# Side-chain replacements in a minibinder against a Caldisphaera metallopeptidase

The target was a metallopeptidase from Caldisphaera sp.

Target sequence: MIKYQKDIKLENLVRCVILSLNMDYIKQDNVFIIRSFNTKTKAVARIYSIPSAIRYVMKIEPIYVIEIISEKFDKLTYDEKVKVIIHELLHIPIGFTGGLRPHGDKVNERIVNKLFKKINLENCIY

Starting binder: GDDDDEDDEEEEEEKEKFLKEFKEYAEKLKKKYGDTLNKNELIFELIIFLMKLKQENGIENVLFEEDDEKPLGFEVKMFKAAAKILQ

Modelled complex:
């Protein structure tokens, strides 16, 4: 049975990564983190953008949910965990307009590694 | 064809039950957390519940696909009903 659980330490890490990379366009109160357990997927994480039709009827700004697949994520080193987080955050478009940037020129492993080399994580507690 | 009419009737009955469960959860959220959670946090709880409900029924999480352009008519109906409850 799939189980979902909130994780405040992980939320704090994600927020620290956003700040450390100067992703000022991301509205942090509109980005949520959820852990899943017993999920049948090869993915380590997934990001969801709340569809525009739902945002319209709820009268809300863009909201994102990052799902962390716990069994795969928890086996990662700290550095690998941060790279996963960077990858998911890169899907959020500049301007925080809603939707997801696809994999390609703006979302790929090369860019993730470049950002990881630049990031200062001294103040990111996990 | 004509056989689709029976499948449509069964599908509508299942959607009606699904809608009722979602509305009941929204009422529970309002009663328990209406004064403590902001709107985005309440919506997050609704999203978690929808994810659980879809997984329990063997449905993929199409609501959270990468493309906002897919119409999600029934999900929109559910969230619209929940929005009224959570006002």
């Amino acid at each position: 049975m799939i189980k979902y659980q909130k994780d405040i330490k992980l939320e704090n890490l994600v927020r620290c990564v956003i700040l450390s990379l100067n992703m000022d366009y991301i509205k942090q109160d509109n980005v949520f983190i959820i852990r899943s357990f017993n999920t049948k997927t090869k993915a380590v994480a997934r990001i969801y953008s709340i569809p525009s039709a739902i945002r319209y009827v709820m009268k809300i700004e863009p909201i994102y949910v990052i799902e962390i697949i716990s069994e795969k994520f928890d086996k990662l080193t700290y550095d690998e965990k941060v790279k996963v987080i960077i990858h998911e955050l890169l899907h959020i478009p500049i301007g925080f307009t809603g939707g997801l940037r696809p994999h390609g020129d703006k979302v790929n492993e090369r860019i993730v590694n470049k950002l990881f080399k630049k990031i200062n994580l001294e103040n990111c507690i996990y | 064809g004509d056989d689709d009419d029976e499948d449509d009737e069964e599908e509508e009955e299942e959607k009606e039950k699904f809608l009722k469960e979602f509305k009941e959860y929204a009422e529970k959220l309002k009663k328990k957390y209406g004064d403590t959670l902001n709107k985005n946090e309440l919506i997050f709880e609704l999203i978690i519940f929808l994810m659980k409900l879809k997984q329990e029924n063997g449905i993929e999480n199409v609501l959270f696909e990468e493309d906002d352009e897919k119409p999600l008519g029934f999900e929109v109906k559910m969230f619209k009903a929940a929005a009224k409850i959570l006002q």

Binding was never measured, and all structures and effects described here are computational predictions.

## Helix 3 and the preceding loop

The first step combined E41A in the binder's helix 2 with F79A in helix 3, and the mutant looked like a large step backward in predicted binding. Phe79 had rested against target Ile54 and Met58, whereas Glu41 only grazed target Phe32. The mutant could not be placed reliably on the target. Loss of the aromatic ring was the likelier cause, although this step did not isolate it.

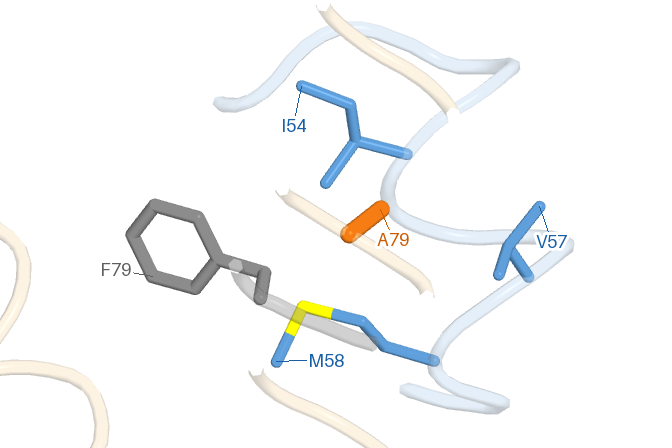
F79A beside target Ile54, Val57 and Met58, with the old side chain gray, the new one orange and target residues blue. Here and below, any dashes link polar atoms that lie close in one sampled model; the text goes by what most predictions agree on, which may be fewer bonds.

The starting design remained the parent and was next changed by N40D in helix 2 and F64Y in the loop. Severe impairment of binding was predicted. Asn40 had hydrogen-bonded to target Asn30 and contacted Phe32 and Ile63, but aspartate merely brushed Phe32. Tyr64 exchanged phenylalanine's contacts with target Tyr48 and Ile50 for contact with Pro51 and a backbone hydrogen bond to Ser49. The binder shifted, and its Lys39 lost hold of target residues 58 to 60.

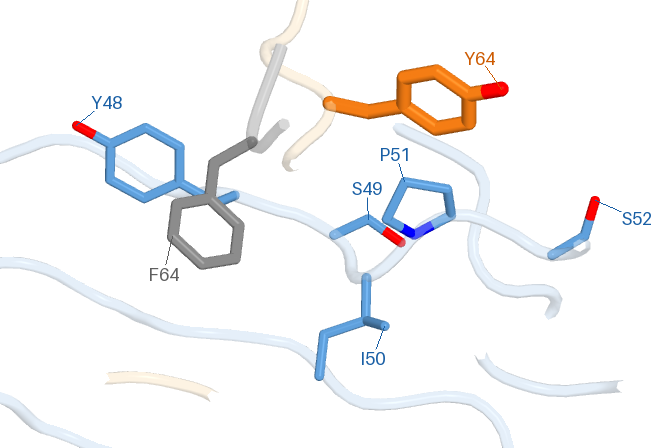
F64Y beside target Tyr48, Ser49, Ile50 and Pro51.

## Helix 2 against the target's strands

I48V in helix 2, paired with E66D in the loop, seemed to diminish predicted affinity. Ile48 had lain against target Ile34, while the shorter valine met Tyr4 instead. Position 66 had no stable contact before and only grazed target Pro51 afterward. Binder Lys80 also left target Val57.

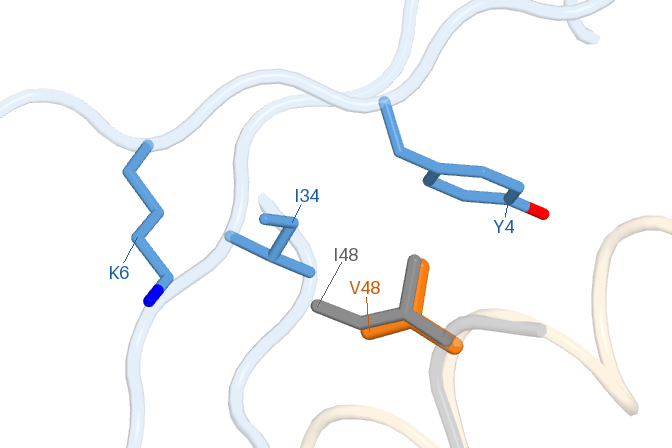
I48V beside target Tyr4, Lys6 and Ile34.

There was reason to expect that F44L, with the loop replacement N61S, made binding weaker. Phe44 in helix 2 spanned target Lys6, Phe32, Ile34 and Val65. Leucine reached only Phe32 and Val65, suggesting that it was too small for this surface. Ser61 also gave up asparagine's faint contacts with target Tyr4 and Tyr48.

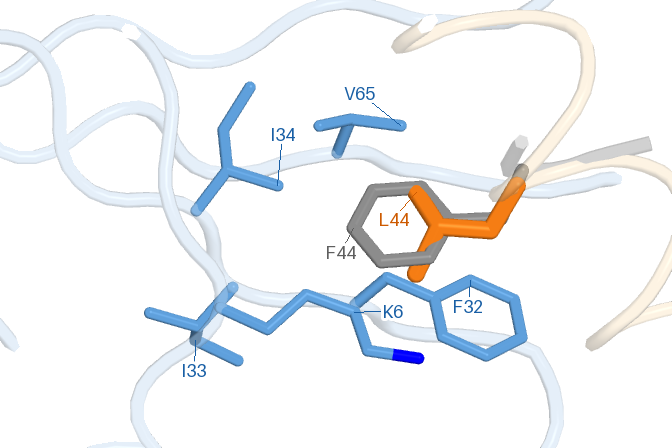
F44L beside target Lys6, Phe32, Ile34 and Val65.

The predicted effect of E41Y alone was weaker binding. Where glutamate had scarcely reached target Phe32, tyrosine lay against target Lys6 and hydrogen-bonded to it. Binder Ile47, however, lost target Val65, so the added bulk may have disturbed the seating of helix 2.

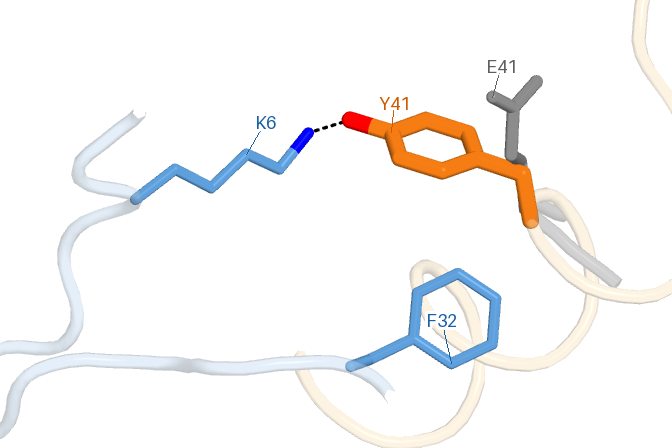
E41Y beside target Lys6 and Phe32.

The E41L and F44W mutant looked far poorer than the parent in the prediction. Leu41 made no lasting contact, and Trp44 kept target Phe32, Ile34 and Val65 but lost Lys6. The salt bridge from binder Glu45 to that lysine disappeared, as did the contacts of binder Asn40 with target Ile63 and binder Lys52 with target Tyr4. The larger ring may have displaced the helix.

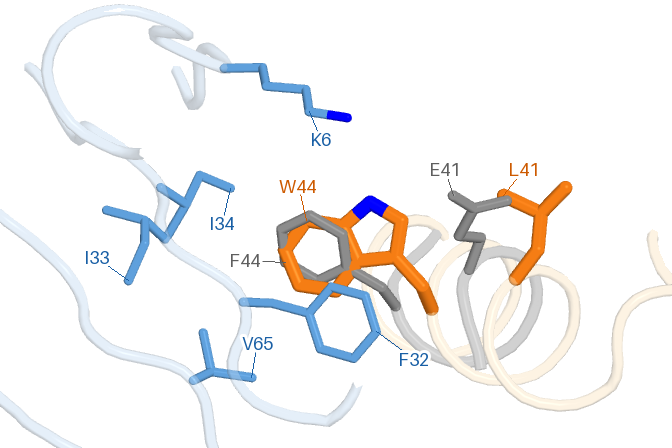
F44W and E41L beside target Lys6, Phe32, Ile34 and Val65.

## The hydrophobic faces of helices 2 and 3

Helix 3 was changed by V76T and F79M, and the computed consequence was a large loss of binding. Val76 had covered target Ala53 and Val57, next to Phe79 on Ile54 and Met58. No dependable complex emerged. Both a hydroxyl group and a flexible chain in place of a ring could plausibly have loosened this nonpolar patch.

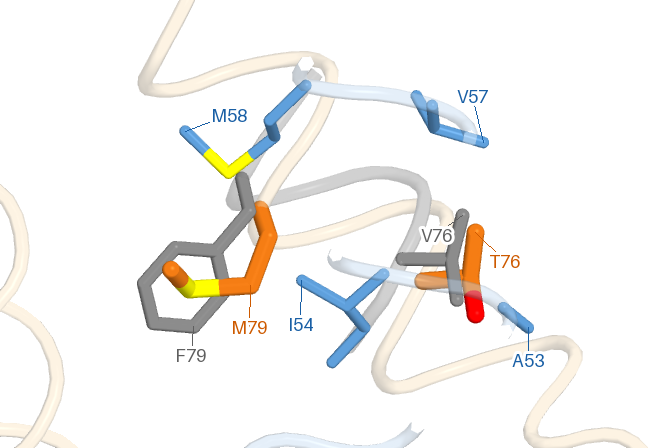
V76T and F79M beside target Ala53, Ile54, Val57 and Met58.

M51F in helix 2 seemed to leave predicted affinity intact. Phenylalanine preserved methionine's contact with target Tyr4 and added Tyr48. The site evidently had room for a ring, but the extra contact brought no clear advantage, and the parent was retained.

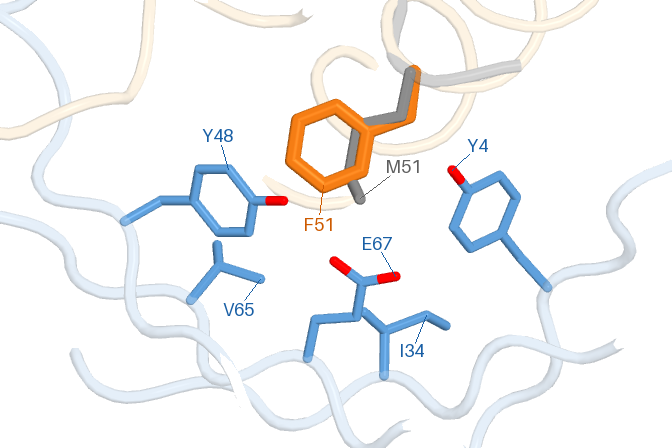
M51F beside target Tyr4 and Tyr48.

I48R was expected to make binding weaker. Arginine still touched target Ile34, but binder Ile47 lost target Val65 and binder Lys52 lost target Tyr4. Taken with the valine variant, this suggested that position 48 suited a nonpolar side chain of isoleucine's size.

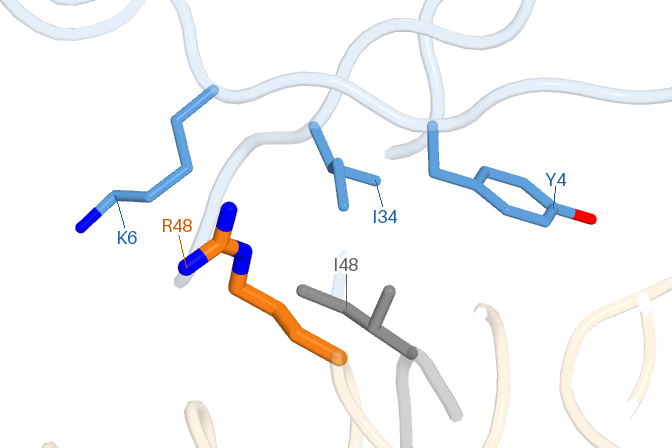
I48R beside target Tyr4, Lys6 and Ile34.

The modelled effect of F44T with V76W was much weaker binding. The pair put a small polar residue where a ring had covered target Phe32, Ile34 and Val65, and a bulky one against target Ala53 and Val57. The binder's placement became uncertain, and either replacement could have been responsible.

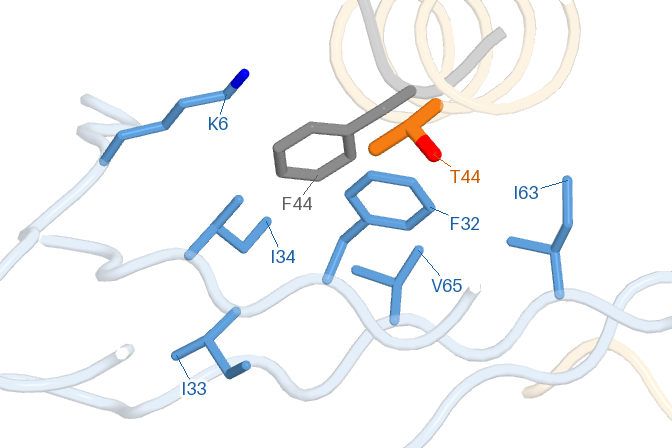
F44T beside target Lys6, Phe32, Ile34 and Val65.

Combining F44W with F64M looked like another major setback for modelled binding. Tryptophan this time kept target Lys6, Phe32 and Ile34 and reached Ile33, but lost Val65. In the loop, Met64 held target Tyr48 but not Ile50. Binder Ile47 and Lys80 also lost target Val65 and Val57, respectively. In neither pairing had tryptophan reproduced the fit of Phe44.

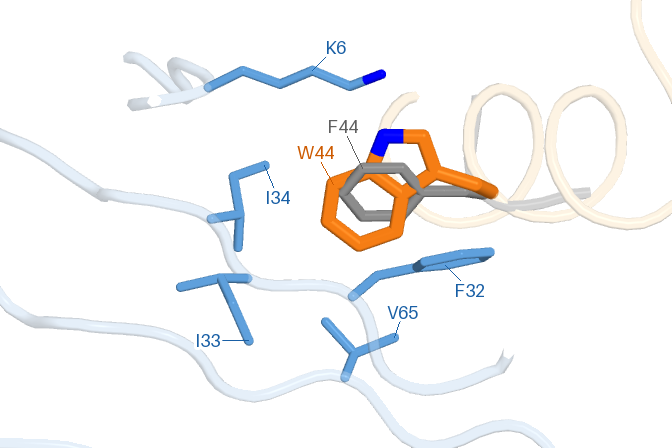
F44W beside target Lys6, Phe32, Ile33, Ile34 and Val65.

The parent was then changed by D68Q in the loop and F79I, with a sharp decline in binding predicted. Asp68 had only skimmed target Ser52, while Phe79 made substantial contact with target Ile54 and Met58. The mutant had no well-defined position on the target, hinting that hydrophobicity alone was insufficient at position 79.

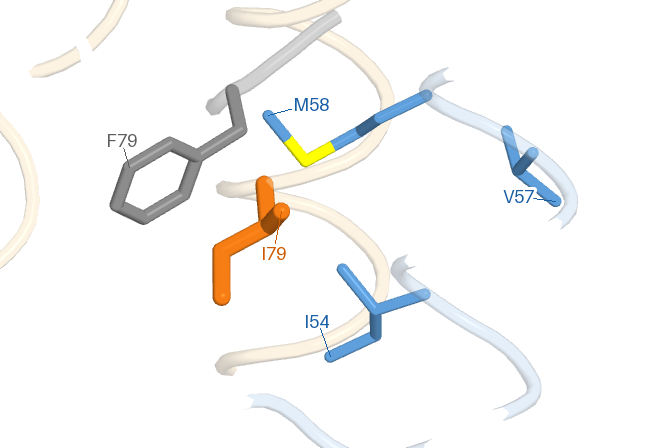
F79I beside target Ile54, Val57 and Met58.

## Around target Ile50, Met58 and Ile63

I43T in helix 2 seemed to enhance predicted affinity, and this design became the parent. Like isoleucine, threonine contacted target Met58, Ile60 and Ile63. Binder Leu46 gained target Met58, and binder Ile48 gained target Tyr4. Meanwhile, binder Lys39 lost its hydrogen bonds to the backbone of target Met58 and Lys59, and binder Val76 left target Val57. The smaller branched residue may have let the helix settle differently, although these exchanges did not clearly explain the gain.

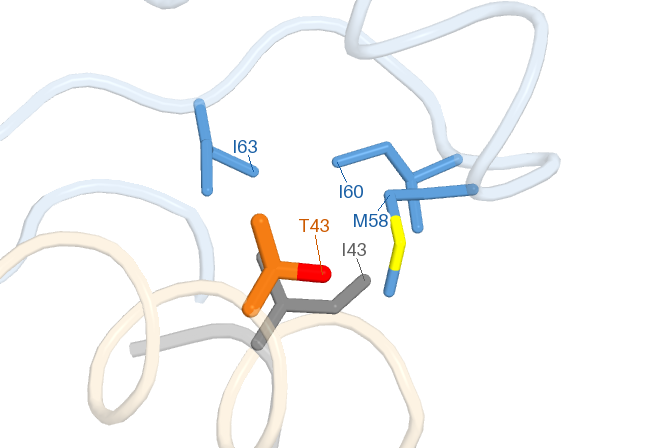
I43T beside target Met58, Ile60 and Ile63.

There was reason to expect that adding I47V in helix 2 and P71A in helix 3 made binding stronger, and both were carried forward. Ile47 had pressed on target Ile50, whereas valine only brushed Ile50 and Val65, and binder Thr43 lost target Met58. Neither residue at position 71 made steady contact. The contacts thus did not account for the improvement, which could not be assigned to either replacement.

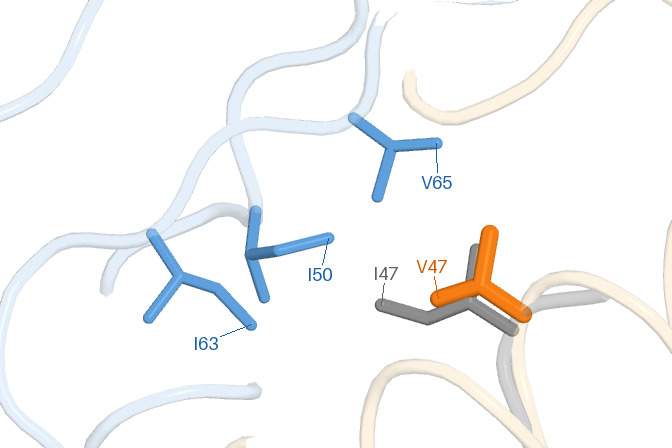
I47V beside target Ile50, Ile63 and Val65.

The predicted effect of F79V on this new parent was far weaker binding. Valine still touched target Ile54 and Met58, but helix 2 rearranged its contacts. Binder Thr43 traded target Ile63 for Met58, binder Leu46 lost Met58, and binder Ile48 lost target Ile34. New contacts from binder Lys39 to target Ile60 and binder Val47 to target Ile50 did not compensate. This isolated replacement supported the inference that position 79 needed the bulk of the ring.

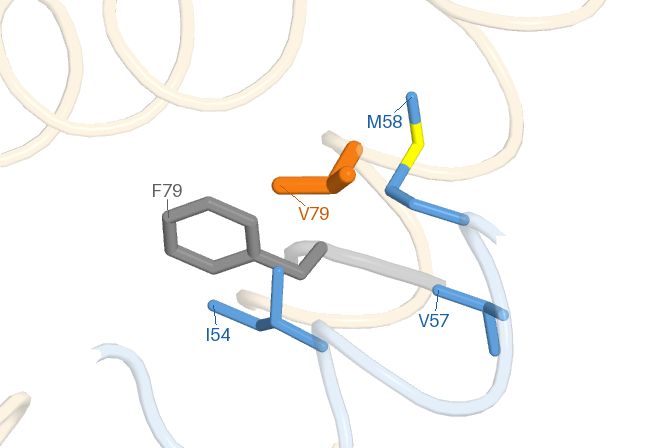
F79V beside target Ile54, Val57 and Met58.

The N40K and Q55D mutant, altered at both ends of the contact face of helix 2, looked about even with the parent in predicted binding and was not adopted. Lys40 kept asparagine's target partners, reached Ile60 and formed a salt bridge with target Glu61. Asp55 preserved glutamine's contact with target Ile2 and added a hydrogen bond to its backbone. These polar bonds may have only repaid the cost of shedding water.

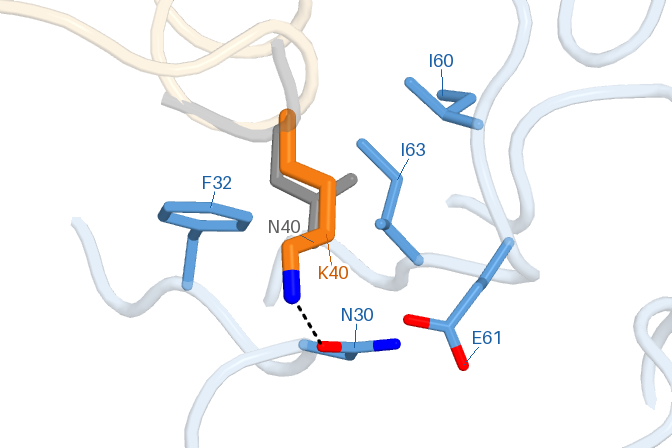
N40K beside target Asn30, Phe32, Ile60, Glu61 and Ile63.

## What the target wants from a binder

The best design carried I43T, I47V and P71A. Its modelled interface was well defined, and its predicted binding was far better than at the start.

Final binder: GDDDDEDDEEEEEEKEKFLKEFKEYAEKLKKKYGDTLNKNELTFELVIFLMKLKQENGIENVLFEEDDEKALGFEVKMFKAAAKILQ

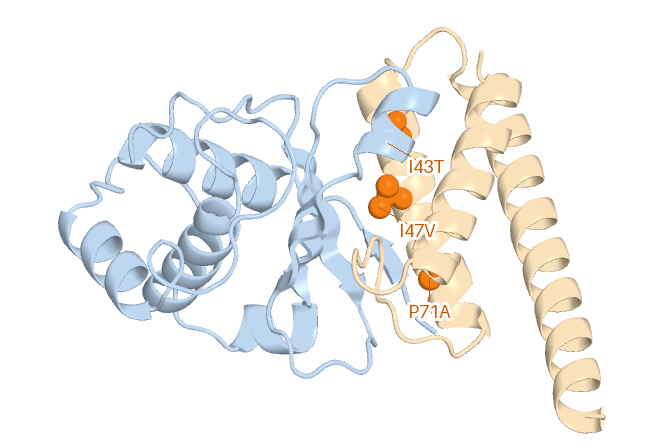
The final complex, with the target pale blue, the binder pale orange and the side chains that differ from the start as orange spheres.

The predictions favored phenylalanine at the binder's main hydrophobic sites: Phe79 on target Ile54 and Met58, Phe44 on target Lys6, Phe32, Ile34 and Val65, and Phe64 on target Tyr48, Ile50, Pro51 and Ile54. The evidence was firmest for Phe79, since the others were replaced only in pairs. Binder Ile48 suited target Tyr4 and Ile34, and binder Val76 stayed against target Ala53. Smaller branched side chains were favored at binder position 43 and, together with Ala71, at 47.

Among the polar contacts, the best design kept binder Glu45 paired with target Lys6 and binder Asn40 bonded to target Asn30. Phenylalanine at binder position 51 was tolerated, as was Lys40 with Asp55. The predictions argued against smaller residues at 79, tyrosine at 41 and arginine at 48. Less directly, they disfavored resizing Phe44, replacing Phe64 or Val76, and placing aspartate at 40. Added hydrogen bonds did not by themselves mark a better design.